The target is MLP-like protein 43 from Fabaceae.

Target sequence: MARLQKVETNVHTKVSGEKFYDVFCNRTHLIANIFPEKIHSVEIHKGEWGTEGSIISWNYLHEGKTCECTEVVEGIERENNKVNFKVIEGDLLEHYKSFKFTLHVTPKEKGSIVHWVVQYEKQNDDIPDPYGMLQLVVEESQKIDAYLTKD

Starting sequence of the minibinder: SKEYEIELDGYSTIRVPAGAPERRVVVAQPKEGKKKKMSKKELEKLMKELTKELEEKLSEIDLDGLSVEIGFYVNEDGILLEVIIILTPQ

A model of the two together, with the target as the first chain:
């Protein structure tokens, strides 16, 4: 029985939701400059940044190892500050049959709430829930917020 | 299904999807100023206090058939990074 599971969290930001969403959706490559300690590169393989069906590749540090992840960008709803990143290749698929990041940014009077959902199917029951990957997108979000609110 | 919001002072808002038909894991992380290195003893005390507070708040809502587990994610430097609420259909 395949089990589709979710882990999810909210990140509170000082920056406006539109500016935060713009980085993740339209200018994703900036994240390697913003958070170089863990995000070593973000490169486009197909299409253009901020477009439905574009394919993006990440090289990142996870649990002391350099890892690779290739994603299809999908589900863009700019009016609702939504975008998904569906994993199609990389180290995550050694342990998960499917893996997808969902981003939804809700504007607030000051700042925003960034809602991350990780949806996944484990290869087997011994595979842990992806708390470390959730933490990685939380840290990315916090670094983006700090970057956009400096000076 | 009905969503409830739980507030933990100093942590991000927890949205609980009562009656979810599948296992859900909802994570709160510390807000700025709450991320700090702690001794093993300090961490155990904090986790116990958070567990008690969460159990009290969760007992006040109708989970509509979900059971609850509370977990924590601590990094190698002794910083509590995630408060984890695991919701499992009965």
């Amino acid at each position: 029985m395949a089990r589709l599971q979710k882990v999810e969290t909210n990140v509170h930001t000082k920056v406006s939701g539109e500016k935060f969403y713009d980085v993740f959706c339209n200018r994703t490559h900036l994240i390697a400059n913003i958070f170089p300690e863990k995000i070593h590169s973000v490169e486009i393989h197909k299409g253009e940044w901020g477009t439905e069906g574009s394919i993006i590749s990440w090289n990142y540090l996870h649990e002391g190892k350099t890892c690779e992840c290739t994603e299809v960008v999908e589900g863009i709803e700019r009016e609702n500050n939504k975008v998904n990143f569906k994993v199609i290749e990389g180290d995550l698929l050694e342990h998960y049959k499917s893996f997808k990041f969902t981003l939804h940014v809700t504007p607030k009077e000051k700042g925003s709430i960034v809602h991350w959902v990780v949806q996944y199917e484990k290869q087997n029951d011994d595979i842990p829930d992806p708390y470390g990957m959730l933490q990685l997108v939380v840290e990315e979000s916090q670094k983006i917020d700090a970057y956009l609110t400096k000076d | 299904s009905k969503e409830y919001e739980i507030e933990l002072d100093g942590y991000s808002t927890i949205r609980v999807p009562a009656g979810a038909p599948e296992r859900r894991v909802v994570v709160a992380q510390p807000k700025e100023g709450k991320k700090k290195k702690m001794s093993k003893k300090e961490l155990e005390k904090l986790m116990k206090e958070l567990t008690k507070e969460l159990e009290e708040k969760l007992s006040e809502i109708d989970l509509d058939g979900l059971s609850v587990e509370i977990g924590f994610y601590v990094n190698e430097d002794g910083i509590l990074l995630e408060v984890i609420i695991i919701l499992t259909p009965q």

All structures and outcomes described here are computational predictions, and none has been measured in an experiment.

## Variant 1: positions 13 and 15

Bearing p.Thr13Ser and p.Arg15Lys, the binder is predicted to bind more strongly than the starting design. Its loop residue Thr13 makes a backbone hydrogen bond to target Asn10, whereas Ser13 only grazes His12. On the binder's second strand, Arg15 packs against and hydrogen-bonds to target His115, while Lys15 merely brushes Asn10. These thinner contacts do not explain the gain, and neither change can be credited alone. Both are kept, making this the incumbent, the best design so far.

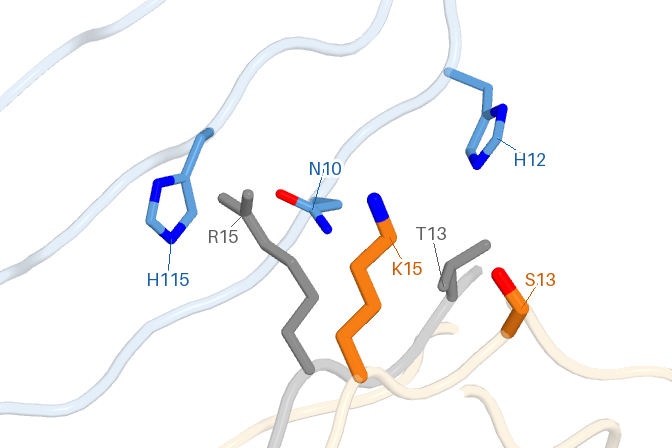
Binder changes p.Thr13Ser and p.Arg15Lys near target Asn10, His12 and His115, with old side chains gray, new ones orange and target residues blue. These views use one predicted model apiece and draw its polar contacts as dashes; the text counts only contacts that most of the models share.

## Variant 2: positions 15 and 35

It seems that p.Lys15Arg and p.Lys35Gln, placed in the incumbent, are unfavorable to predicted binding. The restored arginine packs on target His115 again, and loop residue 35 gives up a faint contact with target Gln142. Binder Ser12 and Ser13 gain hydrogen bonds to Asn10, but binder Tyr73 and Leu81 lose their packing on the target helix at Tyr131, Gly132 and Gln135. That loss may outweigh the added polar contacts. The pair is dropped.

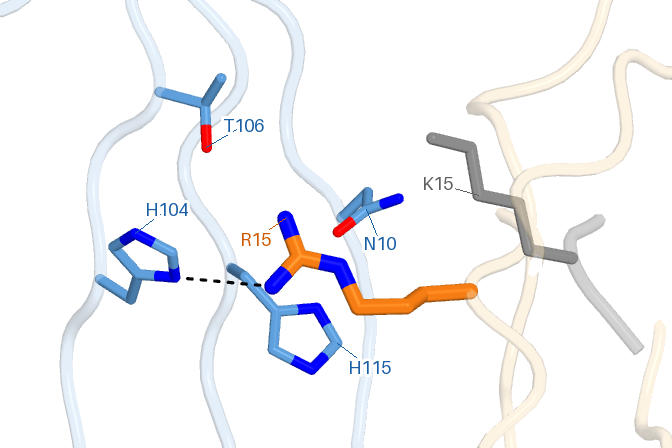
Binder p.Lys15Arg with target Asn10, His104, Thr106 and His115.

## Variant 3: positions 23 and 27

With p.Arg23Tyr and p.Val27Lys, predicted affinity falls far below the incumbent's. The binder's loop residue Arg23 forms a salt bridge with target Asp129, which neutral tyrosine cannot replace. Val27, on the third strand, hydrogen-bonds through its backbone to target Glu8 and Thr9 and packs on Tyr131 and Leu134. Lys27 keeps only the Tyr131 contact, and the binder adopts a different pose. A charged side chain probably suits this hydrophobic site poorly, although either change could be responsible. Neither is kept.

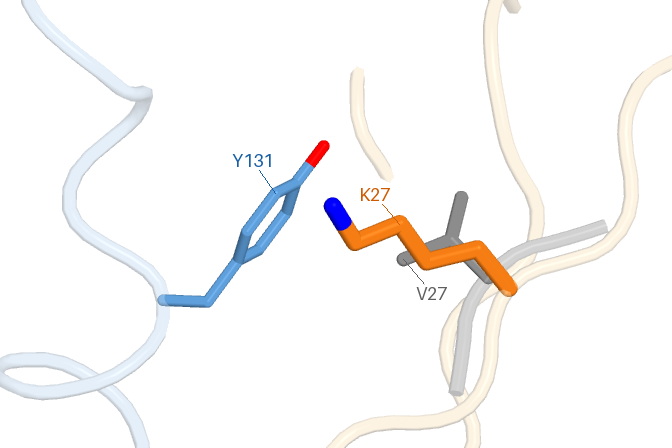
Binder p.Val27Lys beside target Tyr131, with the old binder superimposed on the new pose.

## Variant 4: position 82

The change p.Glu82Met leaves the design a stronger binder in the prediction. On the binder's fifth strand, Glu82 packs on target Tyr131 and hydrogen-bonds to the backbone of Gln135. Methionine trades that bond for packing across Tyr131, Leu134 and Gln135, and binder Val27 now also rests on target Thr9. A flexible, nonpolar side chain plausibly fits this helical surface better than a carboxylate does. This variant becomes the incumbent.

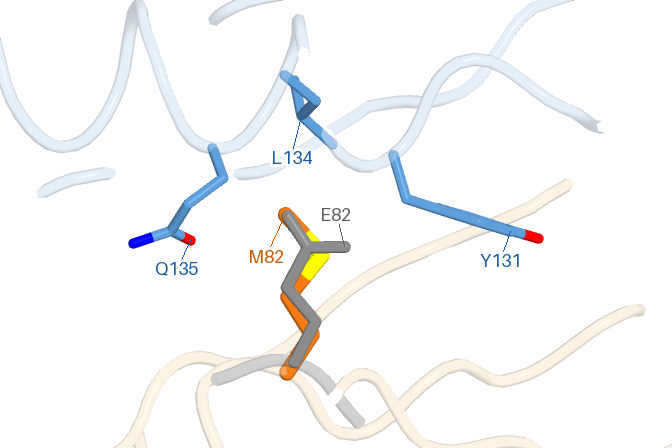
Binder p.Glu82Met with target Tyr131, Leu134 and Gln135.

## Variant 5: position 24

Bearing p.Arg24Glu, the binder is expected to bind less strongly. Arg24, on its third strand, forms a salt bridge with target Glu8 and packs on Lys6 despite their like charges. Glutamate reverses the arrangement, pairing with Lys6 while sitting close to Glu8. The two salt bridges appear not to be interchangeable, perhaps because the longer arginine also supplies packing. Arg24 stays.

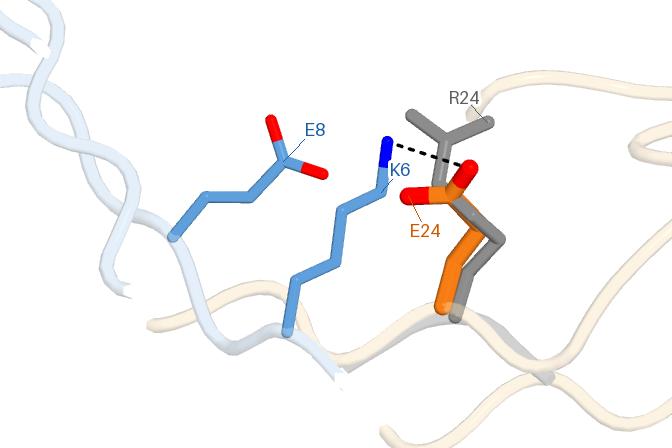
Binder p.Arg24Glu with target Lys6 and Glu8.

## Variant 6: positions 81 and 84

Together, p.Leu81Phe and p.Ile84Glu appear highly unfavorable to predicted binding. On the binder's fifth strand, Leu81 packs on target Gln135, but phenylalanine finds no stable contact. Ile84 packs on target Tyr131, whereas glutamate hydrogen-bonds to it. Binder Lys35 also loses a hydrogen bond to Gln142. New contacts from binder Ser13 to His12 and Glu22 to Lys6 do not compensate, suggesting that nonpolar packing on the helix matters more. Both changes are discarded.

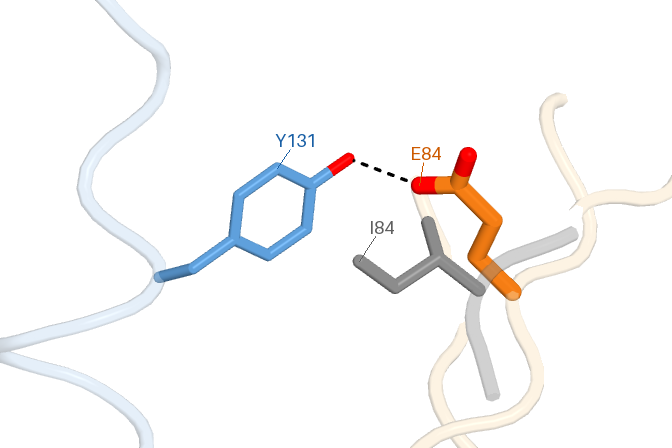
Binder p.Ile84Glu beside target Tyr131.

## Variant 7: position 35

With p.Lys35Gln alone, predicted affinity stays about level with the incumbent's. Binder Lys35 hydrogen-bonds to target Gln142, which glutamine only skims, so this bond seems to contribute little. The result also hints that p.Lys15Arg caused the decline in variant 2, though the background then was different. The incumbent stands.

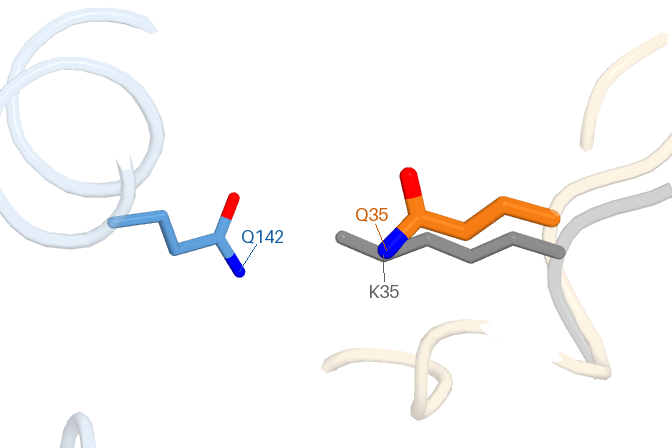
Binder p.Lys35Gln beside target Gln142.

## Variant 8: positions 1 and 29

The changes p.Ser1Glu and p.Gln29Tyr leave a much weaker predicted binder. Neither residue at position 1 holds a contact with the target. The binder's loop residue Gln29 hydrogen-bonds to target Thr9 and the Asn10 backbone and packs on Val138. Tyrosine keeps Val138 but otherwise shifts to Val11 and the His12 backbone. Binder Ser13 gains a hydrogen bond to His12, while Val27 loses its packing on Thr9. The bulky ring is the likelier cause, possibly by disturbing the neighboring strand. Neither change is retained.

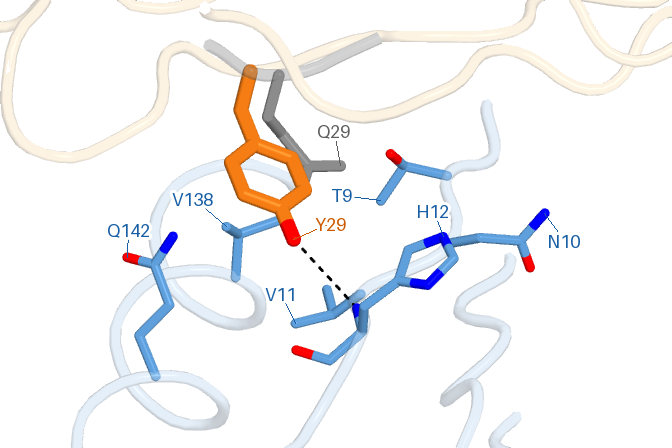
Binder p.Gln29Tyr with target Thr9, Asn10, Val11, His12, Val138 and Gln142.

## Variant 9: positions 22 and 73

Bearing p.Glu22Ala and p.Tyr73His, the binder is predicted to hold the target less strongly. Loop position 22 has no lasting target contact before or after. Tyr73, on the binder's fourth strand, packs on target Tyr131 and Gln135, and the smaller histidine engages neither. Binder Val25 gains a backbone hydrogen bond with Lys6, but Arg23 now lies near the like-charged Lys122 of the target. Lost reach at position 73 is a reasonable, though unisolated, explanation. The incumbent is unchanged.

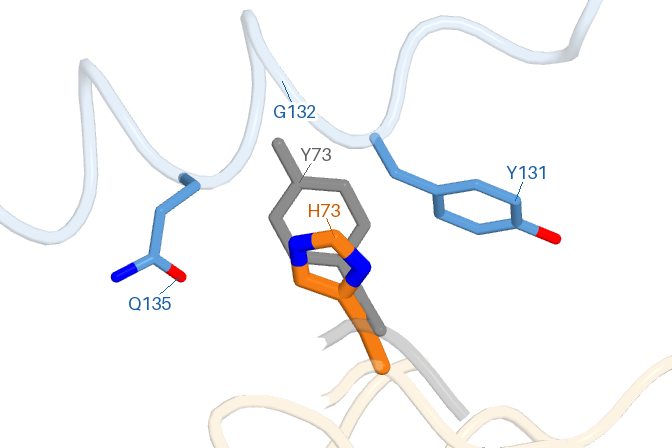
Binder p.Tyr73His with target Tyr131, Gly132 and Gln135.

## Variant 10: positions 26 and 45

It seems that p.Val26Ser with p.Lys45Glu is detrimental to modelled binding. Binder Val26, on the third strand, packs on target Glu8, which serine scarcely reaches. Position 45, in the binder's helix, makes no persistent target contact with either charge. The loss of valine, which also favors strand structure, is therefore the more direct explanation. The pair is set aside.

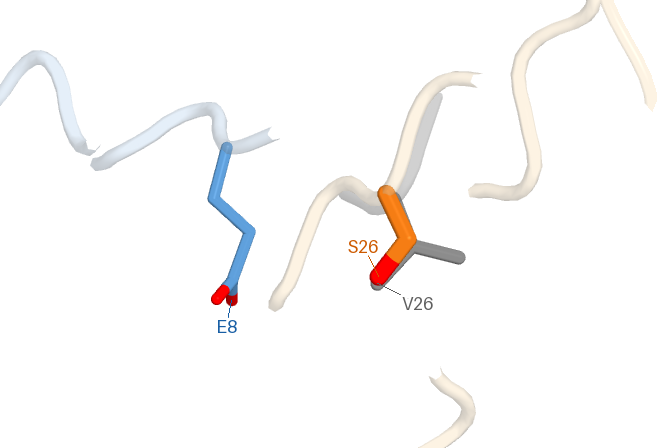
Binder p.Val26Ser beside target Glu8.

## Variant 11: positions 23 and 26

For p.Arg23Lys with p.Val26Asn, computed affinity is greatly diminished. Binder Lys23 preserves the salt bridge to target Asp129, but Asn26 hardly meets Glu8, and the neighboring Arg24 loses its salt bridge to that residue. A positive charge at position 23 is thus not enough to protect binding. As in variant 10, a polar residue at 26 may loosen the hold on Glu8, although lysine could share the blame. Neither is adopted.

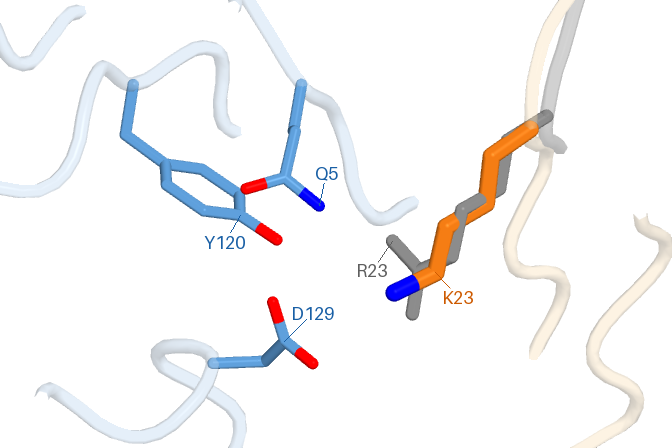
Binder p.Arg23Lys with target Gln5, Tyr120 and Asp129.

## Variant 12: positions 21 and 24

The pair p.Pro21Glu and p.Arg24Gln leaves the binder weaker in the model. Loop position 21 has no firm target contact in either form. Gln24 makes only glancing contact with target Lys6 and Glu8, and binder Val26 stops packing on Glu8. Removing the repulsion with Lys6 apparently does not repay the lost salt bridge and packing, in keeping with variant 5. The incumbent remains.

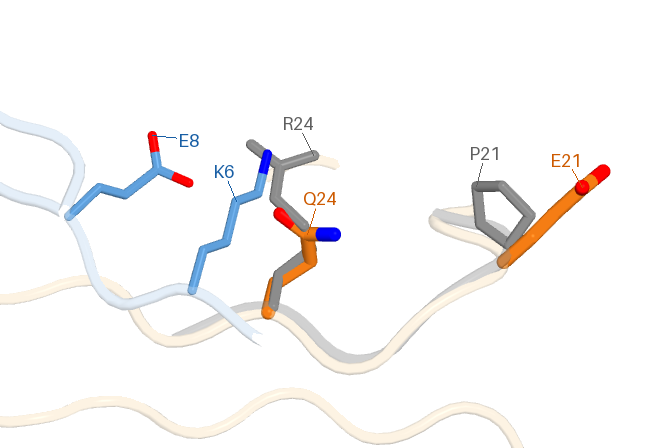
Binder p.Arg24Gln and p.Pro21Glu with target Lys6 and Glu8.

## Variant 13: positions 23 and 28

Bearing p.Arg23Leu and p.Ala28His, the binder is expected to bind far less strongly. Leucine cannot form the salt bridge to target Asp129 and finds no other partner. Position 28, on the third strand, only brushes target Thr9 as either residue. Binder Arg24 also loses its packing on Lys6, and Lys35 its bond to Gln142. Loss of the Arg23 anchor probably contributes, but histidine's effect is not separated. Both are rejected.

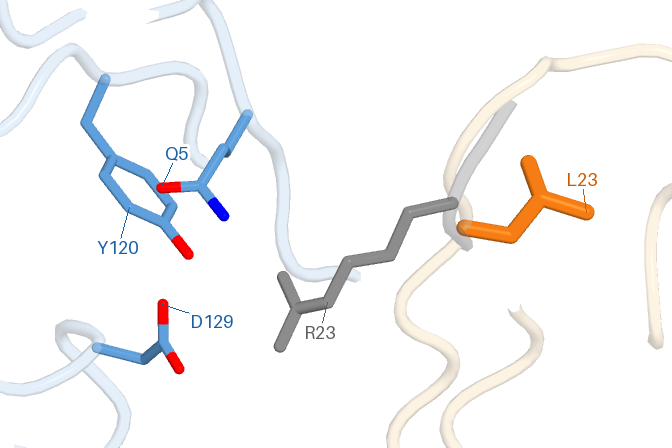
Binder p.Arg23Leu with target Gln5, Tyr120 and Asp129.

## Variant 14: positions 23 and 81

In the prediction, p.Arg23Ala with p.Leu81Gly proves strongly unfavorable to binding. These truncations remove the side chains that pair with target Asp129 and pack on Gln135, and glycine may also destabilize the binder's strand. The complex cannot be modelled reliably, so no new contacts can be assigned. The incumbent is retained.

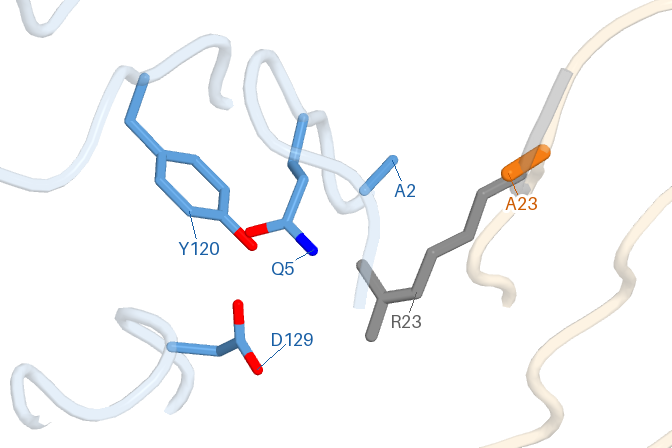
Binder p.Arg23Ala with target Ala2, Gln5, Tyr120 and Asp129.

## Variant 15: positions 29 and 81

With p.Gln29Arg and p.Leu81Trp, predicted affinity again drops sharply. Larger side chains replace binder Gln29, which contacts target Thr9, Asn10 and Val138, and Leu81, which rests on Gln135. Crowding is conceivable, but the binder's placement is too uncertain to show it. Neither change goes forward.

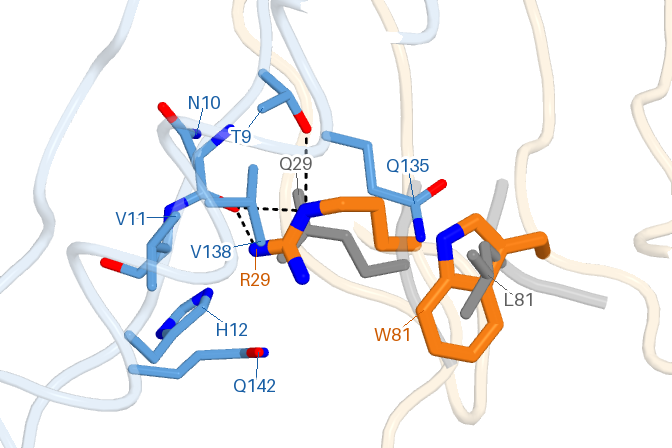
Binder p.Gln29Arg and p.Leu81Trp with target Thr9, Asn10, Val11, His12, Gln135, Val138 and Gln142.

## Variant 16: positions 28 and 82

The changes p.Ala28Ile and p.Met82Arg leave an about equally good predicted binder. Ile28, like alanine, just skirts target Thr9. Arg82 keeps methionine's packing on Tyr131 but not on Leu134 or Gln135, and the contacts of binder Val27 with Thr9 and Lys35 with Gln142 lapse. Gains by binder Ser13, Lys15 and Glu22, on His12, His115 and Lys6 respectively, may offset these losses. Position 82 can thus tolerate a long, charged side chain in this pairing, but the incumbent keeps Ala28 and Met82.

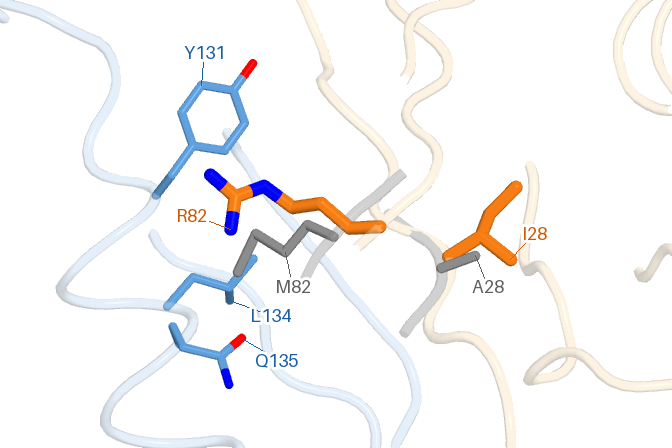
Binder p.Met82Arg and p.Ala28Ile with target Tyr131, Leu134 and Gln135.

## Variant 17: positions 29 and 73

Bearing p.Gln29Ser and p.Tyr73Arg, the binder is predicted to bind more strongly. Ser29 gives up glutamine's hydrogen bonds and only lightly touches target Thr9 and Val138. Arg73 packs on Tyr131, though no longer on Gln135, and binder Ser13 gains a hydrogen bond to His12. A small residue at 29 may let the loop settle, and arginine reaches Tyr131 where histidine does not, but the contacts alone cannot assign the gain. Both changes are kept.

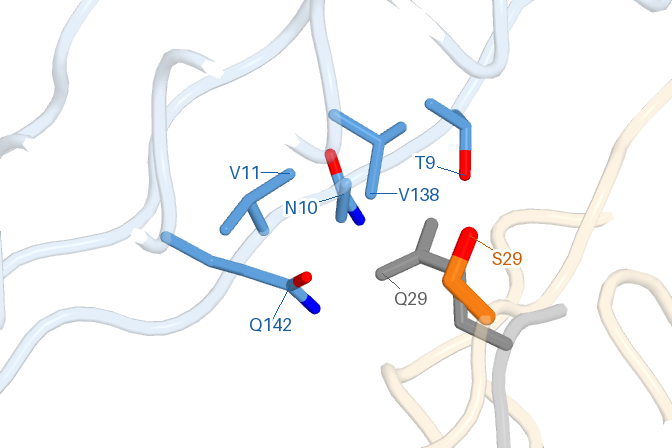
Binder p.Gln29Ser with target Thr9, Asn10, Val11, Val138 and Gln142.

## The resulting design and the target's preferences

Variant 17 is the best design overall, combining p.Thr13Ser, p.Arg15Lys, p.Gln29Ser, p.Tyr73Arg and p.Glu82Met. Its interface is modelled with confidence, and its predicted binding is far stronger than that of the starting design.

Final sequence: SKEYEIELDGYSSIKVPAGAPERRVVVASPKEGKKKKMSKKELEKLMKELTKELEEKLSEIDLDGLSVEIGFRVNEDGILLMVIIILTPQ

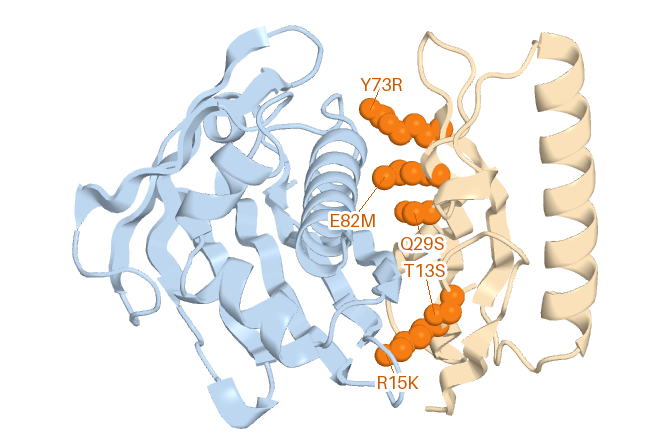
The final complex, with the target pale blue, the binder pale orange and side chains that differ from the start as orange spheres.

The predictions favor a binder that pairs a strand with the target's strand around Glu8 and Thr9 while covering the helix at Tyr131, Leu134 and Gln135. Binder Val25 and Val27 provide both backbone pairing and nonpolar packing, and Val26 rests on Glu8. Arginines at 23 and 24 meet target Asp129 and Glu8, while serines at 12 and 13 hydrogen-bond to the stretch from Asn10 to His12. Against the helix, the favored side chains are aliphatic at 81 and 84, methionine rather than glutamate at 82, and long enough at 73 to reach Tyr131. A small residue suits position 29, and the hydrogen bond from Lys35 appears dispensable.

The predictions disfavor replacing either arginine at 23 or 24, polar residues at 26, charge at 27 or 84, bulk at 29, and aromatic residues or glycine at 81. Of these warnings, only the one for position 24 rests on an isolated change, and the others are inferred from changes made in pairs.